User: How does a small helical binder grip a surface where greasy side chains lie among charged ones? The target is a nuclear pore complex subunit from Bacteroidota, possibly just one domain of it.

Target sequence: MKPFESHEKEDSPFVIMDAENNNFMISGKSLPEDTFSFYGPILAWLKEYSANPNPKTEFNFKLIYFNTATSKSIVDILILLENIKKCGHDVIVKWHYPEDDEDIQDSGEEFANIIDIPFEQIPYEY

Starting minibinder: SRRMRLTREEAKDWLEELFEMYGFSEAQRERANRELDEEFEENADEDGRISFSIFIRMFKSVRNQ

Folding the sequences together gives this model.
């Protein structure tokens, strides 16, 4: 399946979804002007991927800042990943947060409580 | 988190998207809308919002029926 890549911009995160190299990451600042236009293609790619996923999918979030509209899109992504898990393929989400950022950390814990996927909370130095 | 709460209008819009994405029957759609109204009546905060957790729990419950 062809990789999806979107380079980082001032208000849009870096995105890589590469099934062949097993590399899934959304990182940076997410405040897109049109959240549907930005995340719509990402969701469409993941829906296609979910029909024939890798045996193990490790999905990484490394967001330094994001808004409510992005939170909705993250949950939409998590539901697609949960469906992959329910179909018998391994899925883990890795939520990276700046070690002293309680807002990003708390958001990761809240997402983990919404969905039935293994979450790993990973602090990093900023 | 404030980023993780929904107004009634936002919840109804998101629910419509989920209906289409997951192919809900008309009976499931009617039940989901009724349960969403009940959640707002019982659990909305002073600003008229419910949490994502309440919303998604309701959606999953209806989807599994």
């Amino acid at each position: 399946m062809k990789p999806f890549e979107s380079h980082e911009k001032e208000d849009s995160p870096f995105v890589i979804m590469d099934a062949e190299n097993n590399n899934f990451m959304i990182s940076g600042k997410s405040l897109p002007e049109d959240t549907f236009s930005f995340y719509g293609p990402i969701l469409a790619w993941l829906k296609e991927y979910s029909a024939n996923p890798n045996p193990k999918t490790e999905f990484n979030f490394k967001l330094i800042y994001f808004n409510t509209a992005t939170s909705k899109s993250i949950v939409d992504i998590l539901i697609l990943l949960e469906n992959i898990k329910k179909c018998g393929h391994d899925v883990i989400v890795k939520w990276h947060y700046p070690e002293d950022d309680e807002d990003i950390q708390d958001s990761g814990e809240e997402f983990a409580n919404i969905i039935d996927i293994p979450f790993e909370q990973i602090p990093y130095e900023y | 988190s404030r980023r993780m709460r929904l107004t009634r209008e936002e919840a109804k819009d998101w629910l419509e998207e989920l209906f289409e994405m997951y192919g809900f029957s008309e009976a499931q759609r009617e039940r989901a809308n009724r349960e969403l109204d009940e959640e707002f009546e019982e659990n909305a905060d002073e600003d008229g919002r419910i949490s994502f957790s309440i919303f998604i729990r309701m959606f999953k419950s209806v989807r599994n029926q």

Advisor: It has to cover the nonpolar patches while giving nearby polar groups partners. All structures and binding effects here are computed, not measured.

Initially, the binder's N-terminal loop (S1, R3, M4) lies along target F66–T68, S107, E110 and F111. Its first helix sets W14, E17 and Y22 against the target helix bearing K72, V75, D76 and I79. Its third helix brings F52 and I56 to target V75, and K60 to target E82. This design is our first reference.

User: Would R3->K/M4->V/E17->D bind the target more weakly than the reference, or more strongly?

Advisor: Much more weakly, the model predicts. Binder R3 hydrogen-bonds to target S107 and the F66 backbone, M4 rests on target E110 and F111, and E17 pairs with target K72. No replacement holds a steady contact, perhaps for lack of reach.

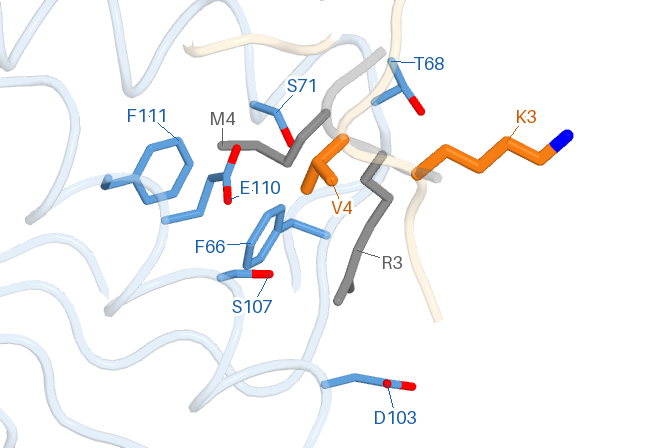
R3->K/M4->V near target F66, S107 and F111, with old side chains gray, new ones orange and target residues blue. These views use one predicted model apiece and draw its polar contacts as dashes; only those that persist from model to model count as bonds in the text.

User: Does R3->K/L18->M leave binding unchanged?

Advisor: No, predicted binding goes down. Lysine still lies against target F66 and T68 but loses arginine's hydrogen bonds, suggesting that charge alone is insufficient. Binder position 18 only grazes the target either way, while E17 loses its salt bridge.

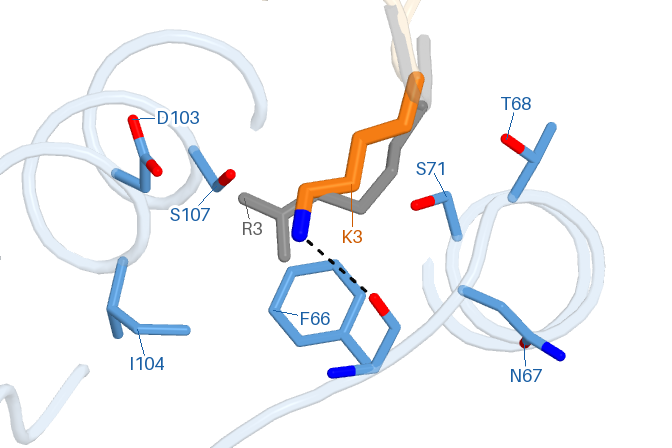
R3->K beside target F66, T68 and S107.

User: I'm tempted to drop S1->N/W14->Y/Y22->L from the panel. Would I miss a better binder?

Advisor: No, expected binding falls sharply. Tyrosine keeps W14's hydrogen bond to target D76 but leaves V75, and leucine loses Y22's contact with target I79. Binder N1 bonds to target S107 instead of E110. Reduced nonpolar coverage may be the cost.

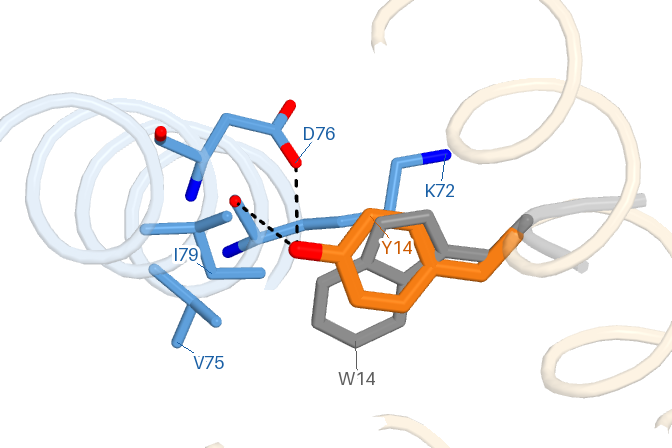
W14->Y beside target K72, V75 and D76.

User: Is M21->L/Y22->F weaker or stronger?

Advisor: Stronger, by prediction, and it becomes the reference. On the binder's first helix, L21 now touches target L43 and makes a backbone hydrogen bond with K47, which methionine only brushed. F22 covers target L80 as well as I79. Both plausibly suit this greasy patch, and the gain comes despite binder E17 losing its salt bridge.

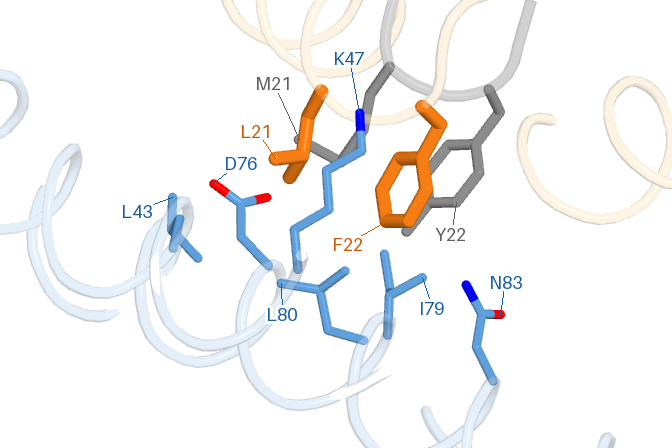
M21->L/Y22->F near target L43, K47, I79 and L80.

User: Does M4->L/E17->T leave binding as it is?

Advisor: No, predicted binding drops steeply. Binder M4 was lying against target S107, E110 and F111, and E17 near the like-charged D76. The model cannot place this variant reliably, so contacts offer no explanation.

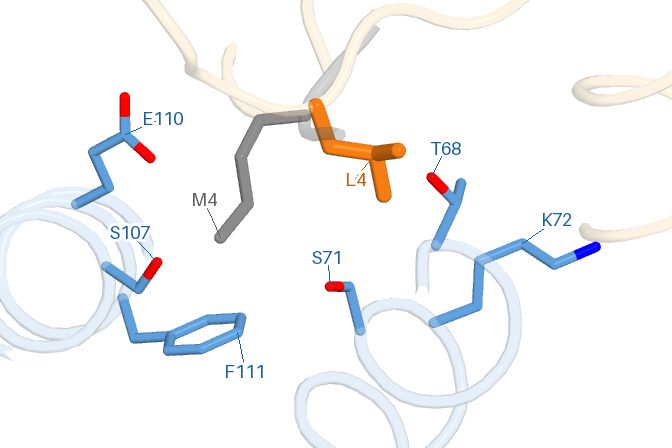
M4->L overlaid on the reference pose, near target S107, E110 and F111.

User: Would skipping S1->E/L18->K/N64->D cost me a better binder?

Advisor: No, it is predicted to bind worse. Binder K18 and D64 form new salt bridges with target D76 and K86. However, position 1 loses its backbone bond to target E110, possibly through charge repulsion, and binder R3 loses its hydrogen bonds. The new pairs apparently cannot compensate.

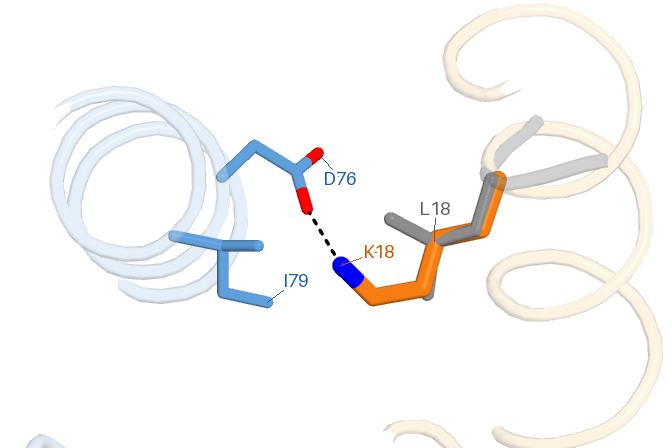
L18->K beside target D76 and I79.

User: Which way does M4->L/W14->L move binding?

Advisor: Far down, in the prediction. Binder L4 touches target S71 instead of the E110/F111 patch. L14 only skims the target, lacking tryptophan's broad ring against K72 and V75 and its NH for D76. Being hydrophobic seems insufficient without the matching shape.

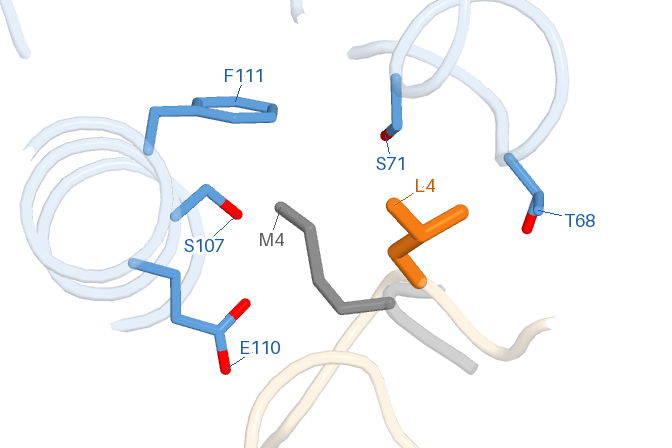
M4->L near target S71, E110 and F111.

User: Is binding unchanged with S1->G/R3->N/L6->K?

Advisor: No, computed binding is much weaker. The short N3 hydrogen-bonds to target T68 but gives up arginine's links to F66 and S107. G1 loses the bond to target E110, and binder position 6 stays marginal. The loop probably loses its anchoring.

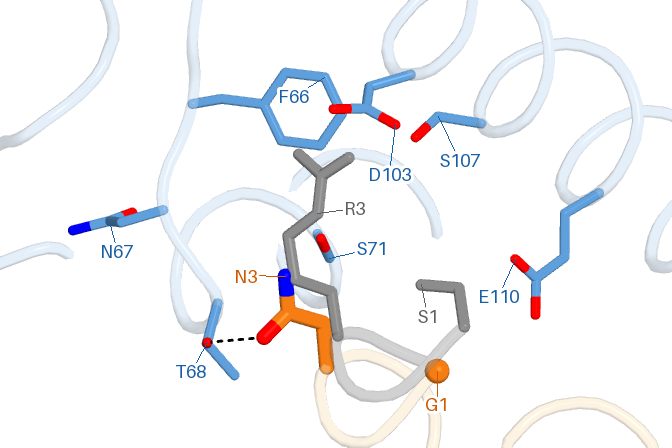
S1->G/R3->N near target F66, T68, S107 and E110.

User: Suppose I leave out M4->W/F22->Y/F52->H. Do I miss an improvement?

Advisor: No, predicted affinity falls a long way, and the pose shifts. Binder W4 moves to target T68, S71 and K72, and Y22 gives up target L80. H52 hydrogen-bonds to target E110 instead of packing against V75 and I114, likely a poor trade on a nonpolar surface.

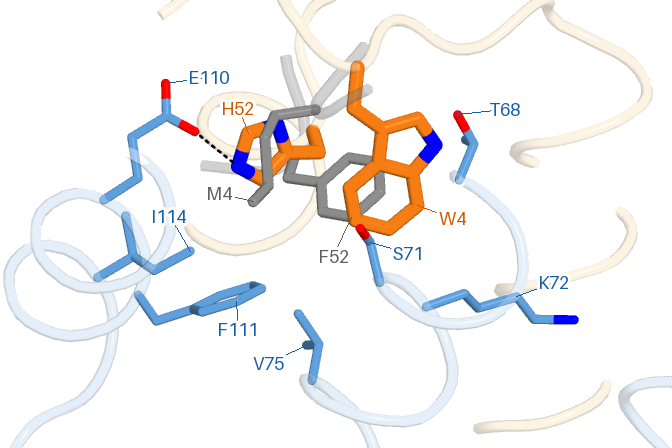
M4->W/F52->H among target K72, V75, E110 and I114.

User: Weaker or stronger with L18->M/F52->A/I56->A?

Advisor: Much weaker, as modelled. Binder F52 and I56 both cover target V75 and I114, and alanines leave that surface largely bare, presumably sacrificing hydrophobic burial. M18 stays peripheral, and the binder's loop also loses hydrogen bonds.

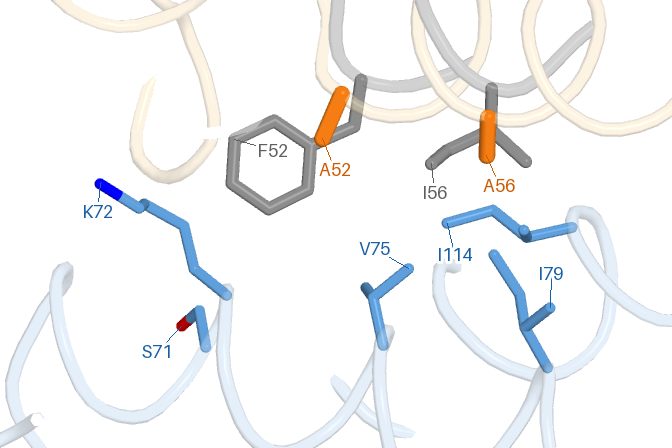
F52->A/I56->A facing target V75 and I114.

User: Does W14->H/R63->Q/N64->E leave binding unchanged?

Advisor: No, a large decline is predicted. Histidine keeps tryptophan's target partners, K72, V75 and D76, though its smaller ring may bury less. Binder Q63 loses arginine's hydrogen bond to target N83, and position 64 still only grazes K86. The contacts only partly explain such a drop.

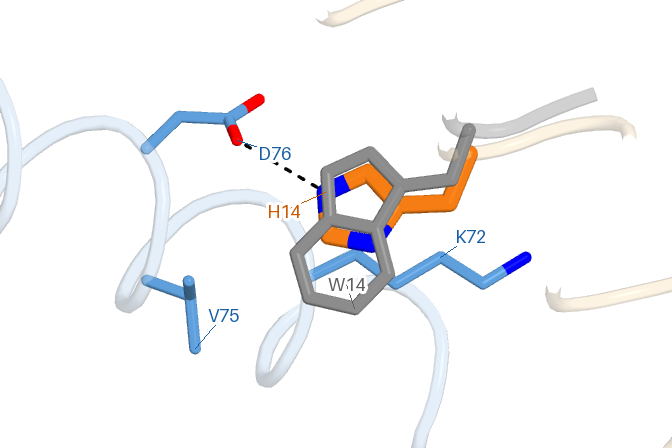
W14->H beside target K72, V75 and D76.

User: If I drop R3->Y/S53->F/K60->A, do I lose a better binder?

Advisor: No, it is expected to bind far worse. Binder Y3 loses arginine's hydrogen bonds, and A60 cannot form the salt bridge to target E82. F53 only brushes target N113 and I114, so the lost polar contacts are the likelier cause.

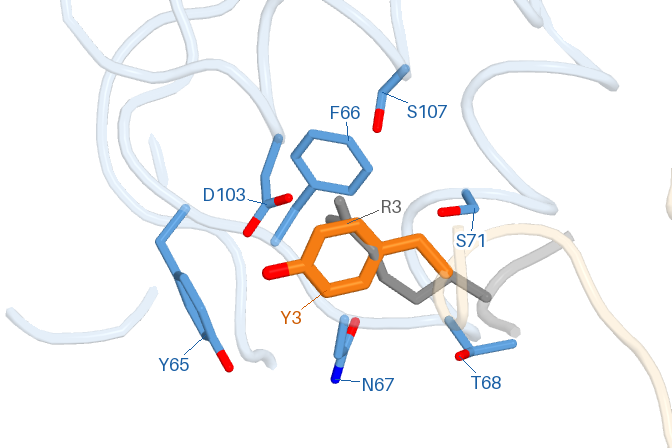
R3->Y near target F66, T68 and S107.

User: Would M4->N/L18->R bind more weakly or more strongly?

Advisor: Far more weakly, the prediction says. Binder N4 hydrogen-bonds to target E110 but leaves F111, and the loop's S1 and R3 lose bonds too. R18 gains a salt bridge to target D76, yet, as with K18, this apparently cannot offset a loosened loop.

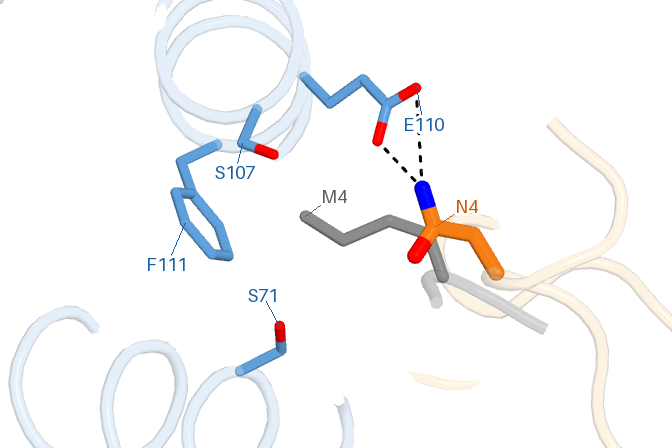
M4->N beside target E110 and F111.

User: Does binding stay put with E20->D/S53->F/I56->V?

Advisor: No, predicted binding goes up, making this the reference. On the binder's third helix, F53 now lies against target I114, which serine hardly reached. V56 keeps I114 but releases V75, while D20 remains marginal near target K47. The smaller valine may make room for the ring, although no round isolates that.

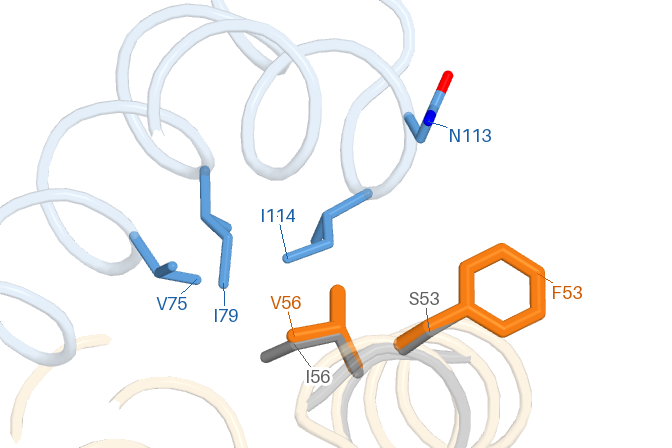
S53->F/I56->V near target V75 and I114.

User: I'm inclined to cut D13->E/W14->L. Would I miss a better binder?

Advisor: No, modelled binding is much poorer, with a different pose. Binder position 13 has no steady contact either way, while L14 loses target K72 and D76 and scarcely reaches V75. That points toward the missing tryptophan.

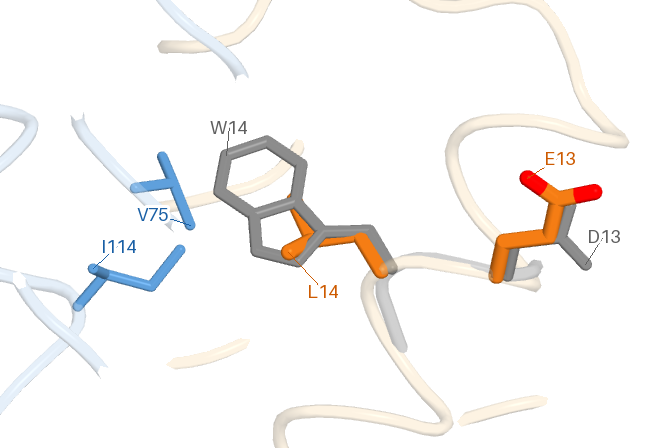
D13->E/W14->L with the old binder overlaid on the new pose, near target V75 and I114.

User: Is E17->T/S25->T/E38->A weaker or stronger?

Advisor: Probably neither; predicted binding is roughly equal, so the reference stays. Threonine removes a negative charge near target D76 without gaining a contact, and binder positions 25 and 38 have no steady partners. This suggests M4->L was the main problem in the earlier round containing E17->T.

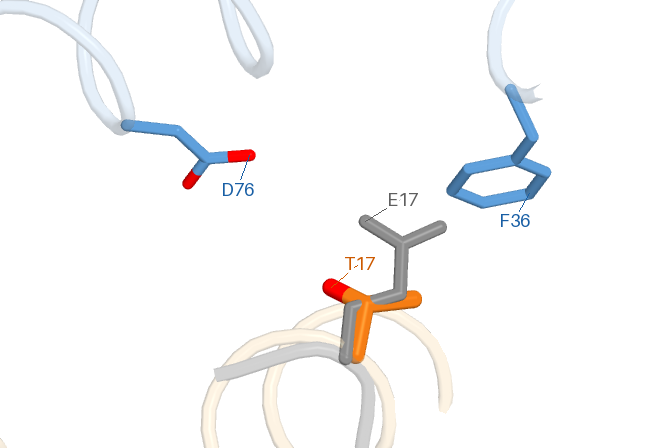
E17->T near target F36 and D76.

User: Does W14->D/F59->M/K60->W leave binding unchanged?

Advisor: No, it falls heavily in the prediction, with no trustworthy pose. In the reference, binder F59 covers target I79 and K60 pairs with E82. Aspartate at 14 could also repel target D76, but the cause remains uncertain.

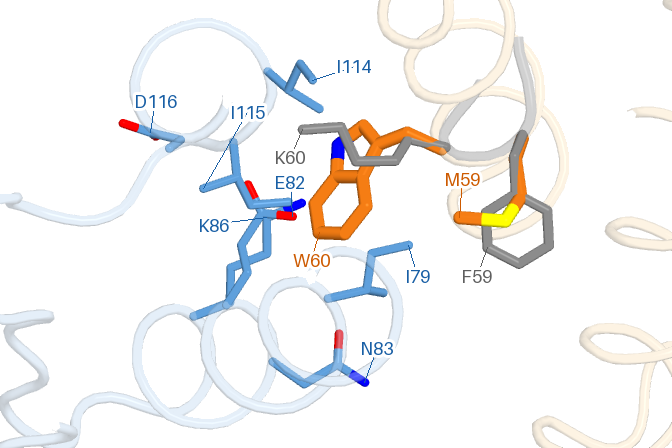
F59->M/K60->W overlaid on the reference pose, near target I79 and E82.

User: Which design comes out best, and what does this target want?

Advisor: The best carries M21->L/Y22->F and E20->D/S53->F/I56->V. It is predicted to bind better than the start, with a confidently modelled interface.

Final sequence: SRRMRLTREEAKDWLEELFDLFGFSEAQRERANRELDEEFEENADEDGRISFFIFVRMFKSVRNQ

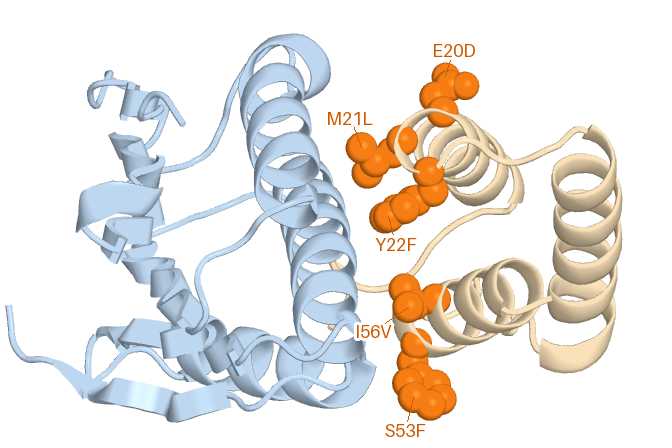
The final complex, with the target pale blue, the binder pale orange and side chains that differ from the start as orange spheres.

Since substitutions came in groups, individual roles are inferences. The predictions favor broad nonpolar coverage: binder F52, F53 and V56 around target I114, with F52 also reaching V75, and binder F22 and F59 on target I79, with L21 alongside. Binder position 14 favors tryptophan, which both covers target K72 and V75 and hydrogen-bonds to D76.

In the binder's loop, they favor S1 with its backbone bond to target E110, arginine at 3 for target F66 and S107, and flexible methionine at 4 against target F111. On the third helix, long basic K60 and R63 reach target E82 and N83. Binder positions 17, 25 and 38 appear tolerant.

They argue against replacing R3 or M4, shrinking the rings at 14 or 52, and accepting new salt bridges at the expense of the loop's hold.